Student: Which surface does this 70-residue minibinder cover on its target, an ImmA/IrrE family metallo-endopeptidase from Bacteroidota?

Target: MSFYKANIGYYNKLSETVNELLANAGVMKAPVPIKQIAAMCGANVVGYDFGGEISGVLVVEENKYTIGFNTENSRVRQRFTIAHELGHLKQHVNLNNKNEFFVDRDFIVKFRSDIKYSPKEIAQERQANAFAAAILMPKEFILHEMKDPKYKELHETNIIEELAKVFEVSVPAMTYRLSDLNIYRY

Starting binder: SLKEVARREGRAFSRAQLRIQAKLAKKNGGKEPTRILLKDLSPEDAEELLRTLREAQEAQEAVLRAEAAQ

This is the structural model for those sequences.
């Protein structure tokens, strides 16, 4: 992920989009209420018991968006899945196509499995992951949280664990995010 | 129970989705698409996918309504 972070224009626009969503939802601190944000974007967020292989779906009907997550996944994974699908909704779906005024619909059903992707699909999955990381772990929220005196007494590993706990994300996700933001170098 | 119905309907959607994705992969040289566009499906497959998803959604909503009423 960070290896392919060469497009500065994309990441600047991503930051602007995420900051706008957080501000419009009145979100000032972690943990980010991703279900509420998705709902404010017009998505119906629904849990499904998909079994073991599907983590999430995004369904786009004419003017109806559904984000599905797998109820068998952990809460942290469900949160990332919802954010990931919201990323697709915001970045990869044509939300206003006058040509289809009528057009029946652009339905997009996405799956989280070991599917081989085309180069375009790989890029879109990277962008959805980048969106999910940014909205769940906003840079400014991380920097503000790290000013809390409790972090002065912690070793680096314990800092990452405490941040992951506060942001309600996995330790690997927070570790990757901090590296991506150049807060910790590995 | 309502939860058993929701489980059955969610897995019915999963099976329909997997079958349709496999059919699309055969058309696409073995590559499974990450997106299913309903315009790319036969009317029968599109109807099945939407129907199973709708039924799964309704079953899950019934669970949530029953839990909220308690």
């Amino acid at each position: 992920m960070s290896f392919y972070k060469a497009n500065i224009g994309y990441y600047n626009k991503l930051s602007e989009t995420v900051n706008e969503l957080l501000a419009n939802a009145g979100v000032m601190k972690a943990p980010v209420p991703i279900k509420q944000i998705a709902a404010m974007c017009g998505a119906n967020v629904v849990g499904y018991d998909f079994g073991g292989e599907i983590s999430g779906v995004l369904v786009v009907e004419e003017n109806k968006y559904t984000i599905g997550f797998n109820t068998e996944n952990s809460r942290v994974r469900q949160r990332f899945t919802i954010a990931h699908e919201l990323g697709h909704l915001k970045q990869h779906v044509n939300l206003n196509n006058k040509n289809e005024f009528f057009v029946d619909r652009d339905f997009i059903v996405k799956f989280r499995s070991d599917i081989k992707y085309s180069p375009k699909e790989i890029a879109q999955e990277r962008q959805a992951n980048a969106f999910a990381a940014a909205i769940l772990m906003p840079k400014e929220f991380i920097l503000h949280e790290m000013k809390d005196p409790k972090y002065k007494e912690l070793h680096e590993t314990n800092i990452i664990e405490e941040l992951a706990k506060v942001f309600e994300v996995s330790v690997p996700a927070m570790t990757y995010r901090l590296s991506d933001l150049n807060i910790y170098r590995y | 129970s309502l939860k058993e119905v929701a489980r059955r309907e969610g897995r019915a959607f999963s099976r329909a989705q997997l079958r349709i994705q496999a059919k699309l992969a055969k058309k696409n040289g073995g590559k499974e698409p990450t997106r299913i566009l309903l315009k790319d499906l036969s009317p029968e497959d599109a109807e099945e996918l939407l129907r199973t998803l709708r039924e799964a959604q309704e079953a899950q909503e019934a669970v949530l309504r029953a839990e909220a009423a308690q």

Tutor: The binder's two helices cover strands and a loop around target Y48, F50 and V59, while its short strand and adjoining loop reach target H92, Y117 and Q124. All structures and outcomes here are computed predictions, without experimental confirmation. Each trial modifies the template, meaning the best design so far.

Student: What happens with G10A and L38V together?

Tutor: Predicted binding is reduced. In the first helix, A10 rests against target D49 and F50, which glycine only grazes. In a loop, V38 gains packing and a backbone hydrogen bond with target F101. However, the binder shifts, and its second helix loses contacts with target Y48 and V46, which may outweigh the gains.

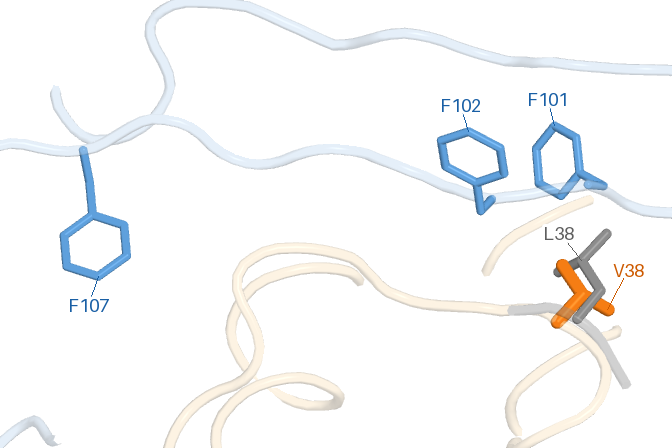
L38V near target F101, F102 and F107, with the old side chain gray, the new one orange and target residues blue. Here and below, any dashes link polar atoms that lie close in one sampled model; the discussion ignores those that don't recur across predictions.

Student: And G10A paired with R11M?

Tutor: Predicted affinity falls. Methionine cannot keep the salt bridge from binder R11 to target E72, but the binder has no reliable placement, so the cause is unclear.

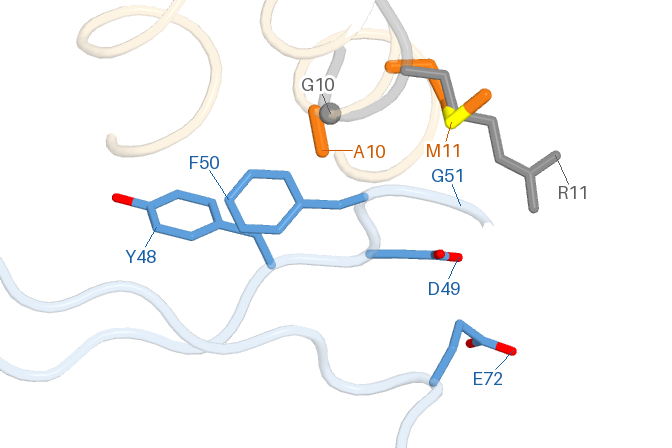
R11M and G10A near target Y48, D49, F50 and E72.

Student: What about R35T, in the binder's strand?

Tutor: It is predicted to be deleterious. R35 hydrogen-bonds to target Q124 and the backbone of target H92. Threonine is probably too short to do likewise, though its own contacts are uncertain.

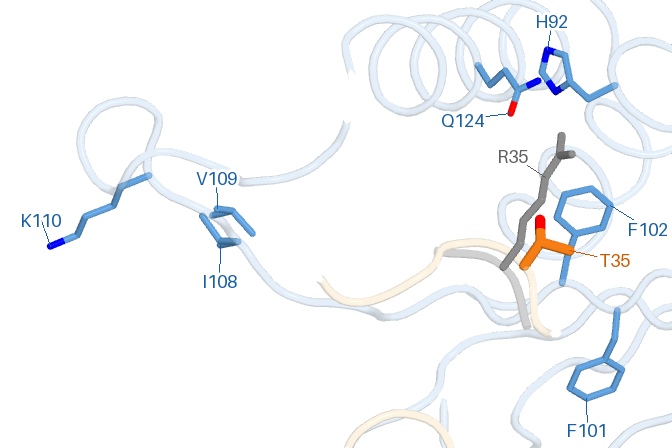
R35T near target H92, F102 and Q124.

Student: How does R35G compare?

Tutor: It is predicted to bind far worse than the template, and no dependable arrangement emerges. Glycine gives up the same hydrogen bonds and may also loosen the strand, a conformation that threonine favors.

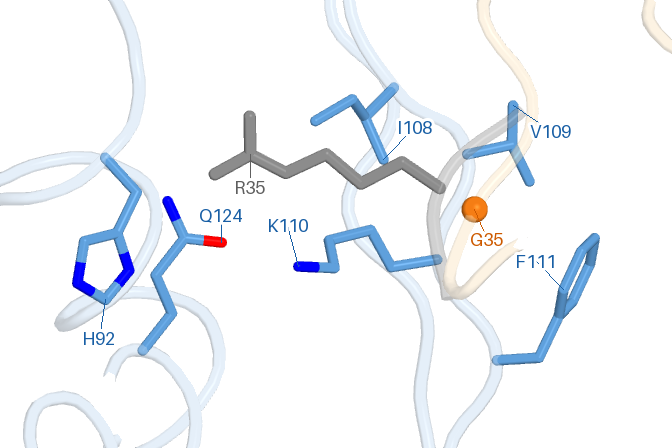
R35G near target H92, I108 and Q124.

Student: What do L37I and A56Y do?

Tutor: Predicted affinity falls sharply. Binder L37 has no consistent partner, while A56, in the second helix, sits against target Y48. Tyrosine might crowd that spot, but the new complex is uncertain and neither replacement is tested alone.

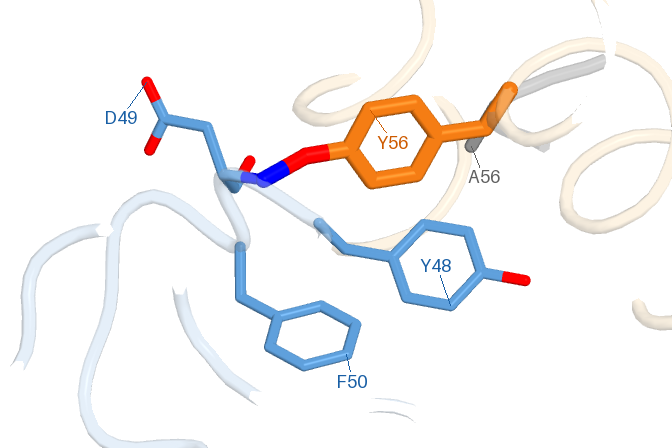
A56Y near target Y48, D49 and F50.

Student: And R11H?

Tutor: It is predicted to be neutral, so the template stays. Histidine trades the salt bridge to target E72 for packing against target G51, suggesting that this bridge is dispensable.

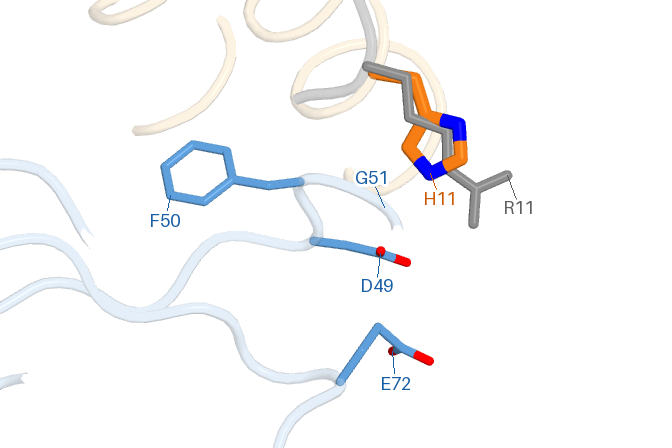
R11H near target D49, G51 and E72.

Student: What comes of R35E with L37R?

Tutor: Predicted binding is greatly reduced, with no trustworthy geometry to inspect. Binder L37 has no stable contact to lose, whereas glutamate reverses the charge of R35 and cannot donate its hydrogen bonds. That explanation fits the other replacements at 35, though L37R could contribute.

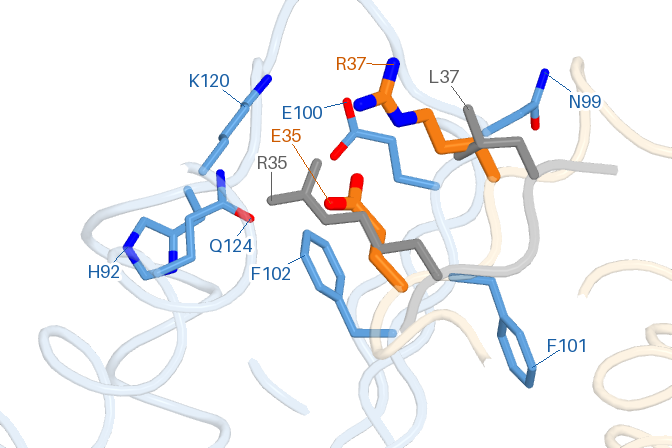
R35E and L37R near target H92, E100 and Q124.

Student: How does L53W fare, in the second helix?

Tutor: Predicted affinity rises sharply, and this becomes the template. Leucine touches target Y48 and V59; tryptophan keeps both and extends to target V57, T66 and F101. Its broad ring probably fills this largely hydrophobic patch more completely. The binder also shifts, giving its R11 a backbone hydrogen bond with target D49, although some packing against target V46 and E121 disappears.

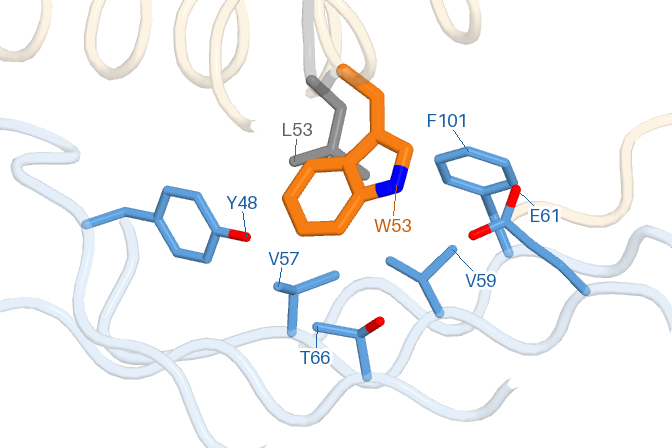
L53W near target Y48, V57, V59, T66 and F101.

Student: With W53 in place, what does S14A do?

Tutor: Predicted binding is improved, and A14 is carried forward. Serine, in the first helix, both touches target F50 and hydrogen-bonds to its backbone. Alanine keeps only the packing, and binder R7 loses its salt bridge to target D49. The contacts do not explain the gain; alanine's preference for helices might.

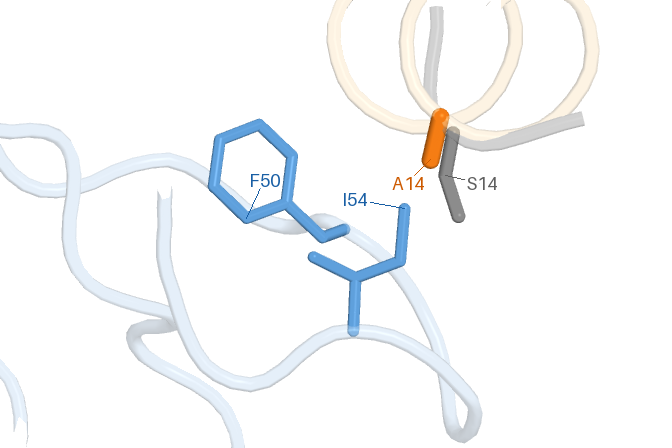
S14A near target F50 and I54.

Student: What about L18N with L64M?

Tutor: The pair is predicted to bind worse. In the first helix, position 18 exchanges packing against target E53 and I54 for hydrogen bonds to target E53 and R105. In the second, M64 settles against target V46, which leucine only brushes, while binder Q60 loses its hydrogen bond to the backbone of target G47. The new polar contacts may not repay the lost packing, but the replacements' effects cannot be separated.

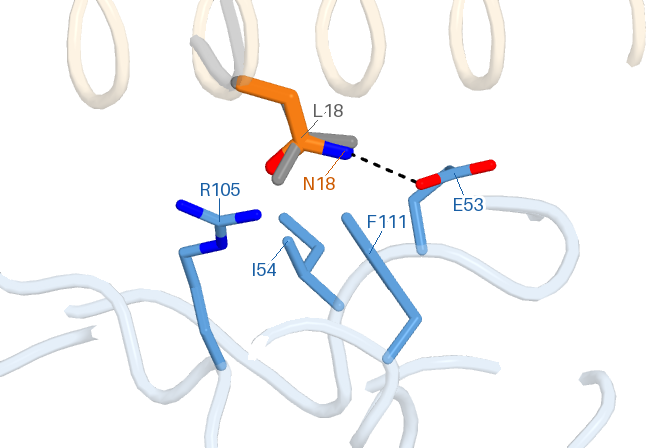
L18N near target E53, I54 and R105.

Student: And Q17L with L37R?

Tutor: They are predicted to be beneficial, and both join the template. In the first helix, L17 keeps glutamine's contact with target I54 and adds target V103, both suitable hydrophobic partners. In the strand, R37 forms a salt bridge with target E100, where leucine has no lasting contact, and binder L38 gains a backbone hydrogen bond with target N99. Either replacement may be responsible, but R37 is evidently tolerated in this design, which retains R35.

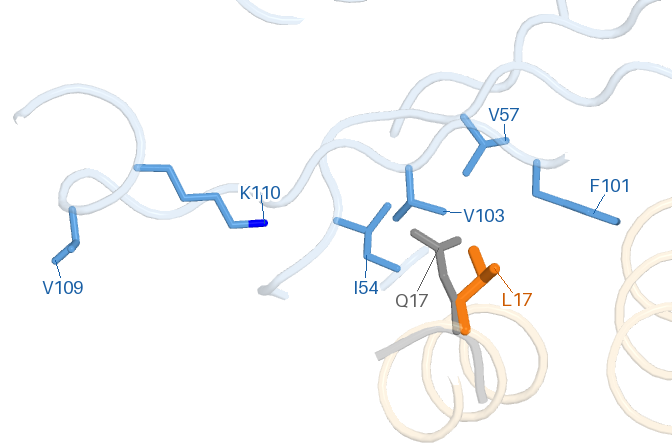
Q17L near target I54, V57, F101 and V103.

Student: What does E32L do in the binder's loop?

Tutor: Predicted binding is essentially unchanged, so E32 stays. Leucine loses the salt bridge to target R105 but lies against target R105, I115 and Y117, perhaps an even trade. The backbone hydrogen bond with target K116 persists.

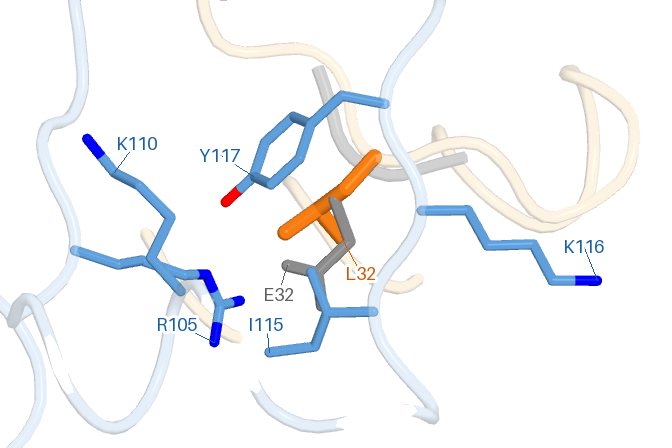
E32L near target R105, I115, K116 and Y117.

Student: What about G10A alone?

Tutor: It is predicted to be neutral and is not kept. Alanine touches target Y48 and D49, where glycine offers little contact, but binder R11 loses its backbone hydrogen bond with target D49. Because the template has changed, this does not settle alanine's role in the earlier pairs.

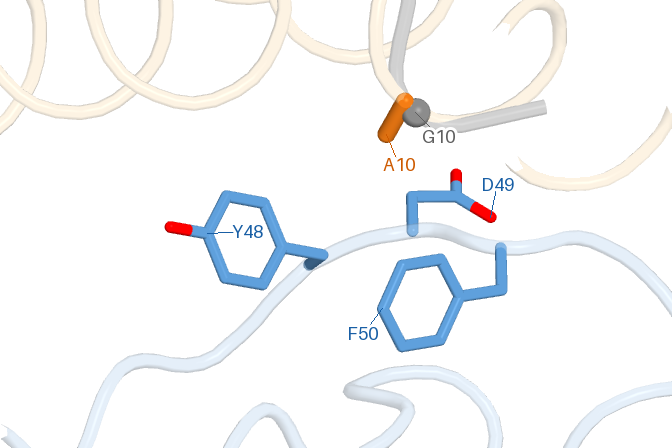
G10A near target Y48, D49 and F50.

Student: How does K31L turn out?

Tutor: Predicted affinity holds about level, and the template stands. Both side chains at this loop position rest against target K116 and Y117; leucine also reaches target S118, apparently to little effect.

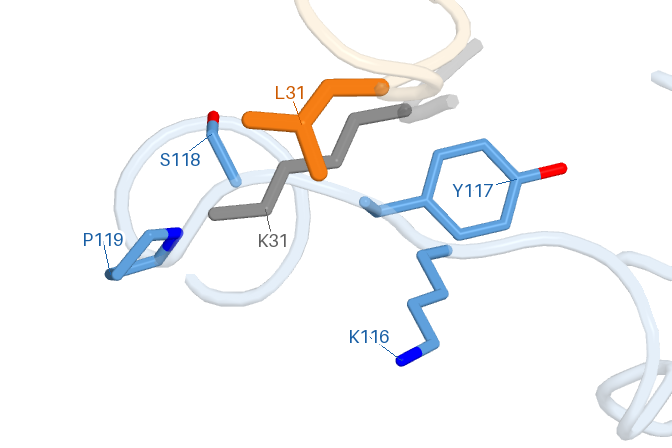
K31L near target K116, Y117 and S118.

Student: And Q21F, in the first helix?

Tutor: It is predicted to bind about equally well, so Q21 remains. Phenylalanine keeps the contact with target V103 but drops the hydrogen bond to target R105, and binder F13 loses touch with target V57. Why these losses cost so little is unclear.

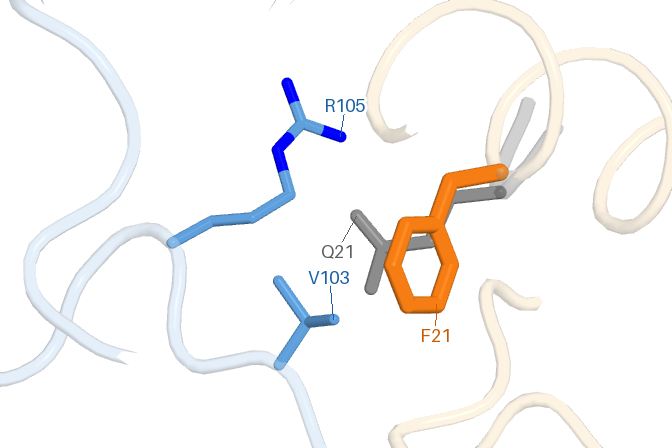
Q21F near target V103 and R105.

Student: What happens with Q57E, in the second helix?

Tutor: Predicted binding is about the same, and the replacement is not adopted. Glutamine only skims this surface. Glutamate forms a salt bridge with target K64 but approaches the negative target E61, so attraction and repulsion may cancel.

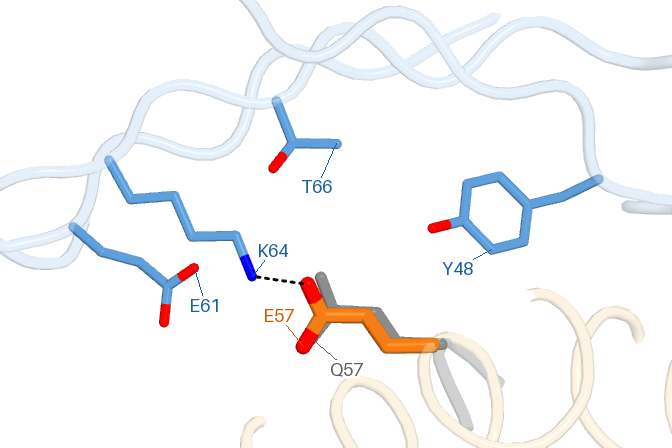
Q57E near target Y48, E61, K64 and T66.

Student: Which design is best overall?

Tutor: The one carrying S14A, Q17L, L37R and L53W. It is predicted to bind far better than the starting binder, with a confidently modelled interface.

Final binder: SLKEVARREGRAFARALLRIQAKLAKKNGGKEPTRIRLKDLSPEDAEELLRTWREAQEAQEAVLRAEAAQ

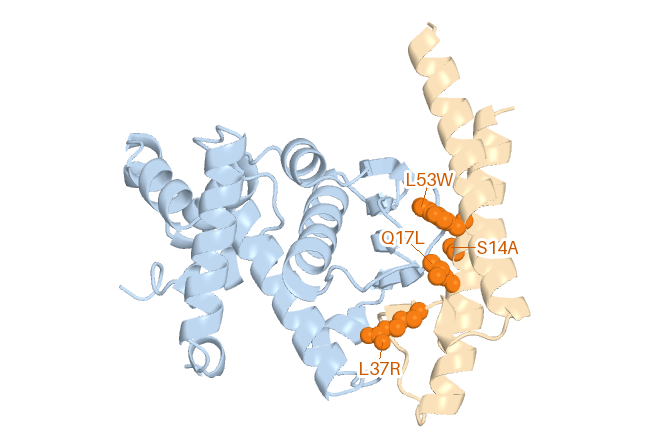
The final complex, with the target pale blue, the binder pale orange and side chains that differ from the start as orange spheres.

Student: What does this target want from a binder?

Tutor: The predictions favor a large aromatic side chain at binder position 53, against target Y48, V59 and F101. Along the first helix they favor nonpolar packing: alanine at 14 against target F50 and, judging only from paired replacements, leucines at 17 and 18 beside target I54. The binder's strand region pairs its backbone with target N99, F101 and V103, and its arginines at 35 and 37 both form salt bridges with target E100, the evidence being stronger for R35.

Extra hydrophobicity at binder positions 21, 31 or 32 brings no predicted gain, nor does a negative charge at 57. The predictions argue against short or acidic side chains at binder position 35 and, more tentatively, against a polar residue at 18 or a bulky one at 56.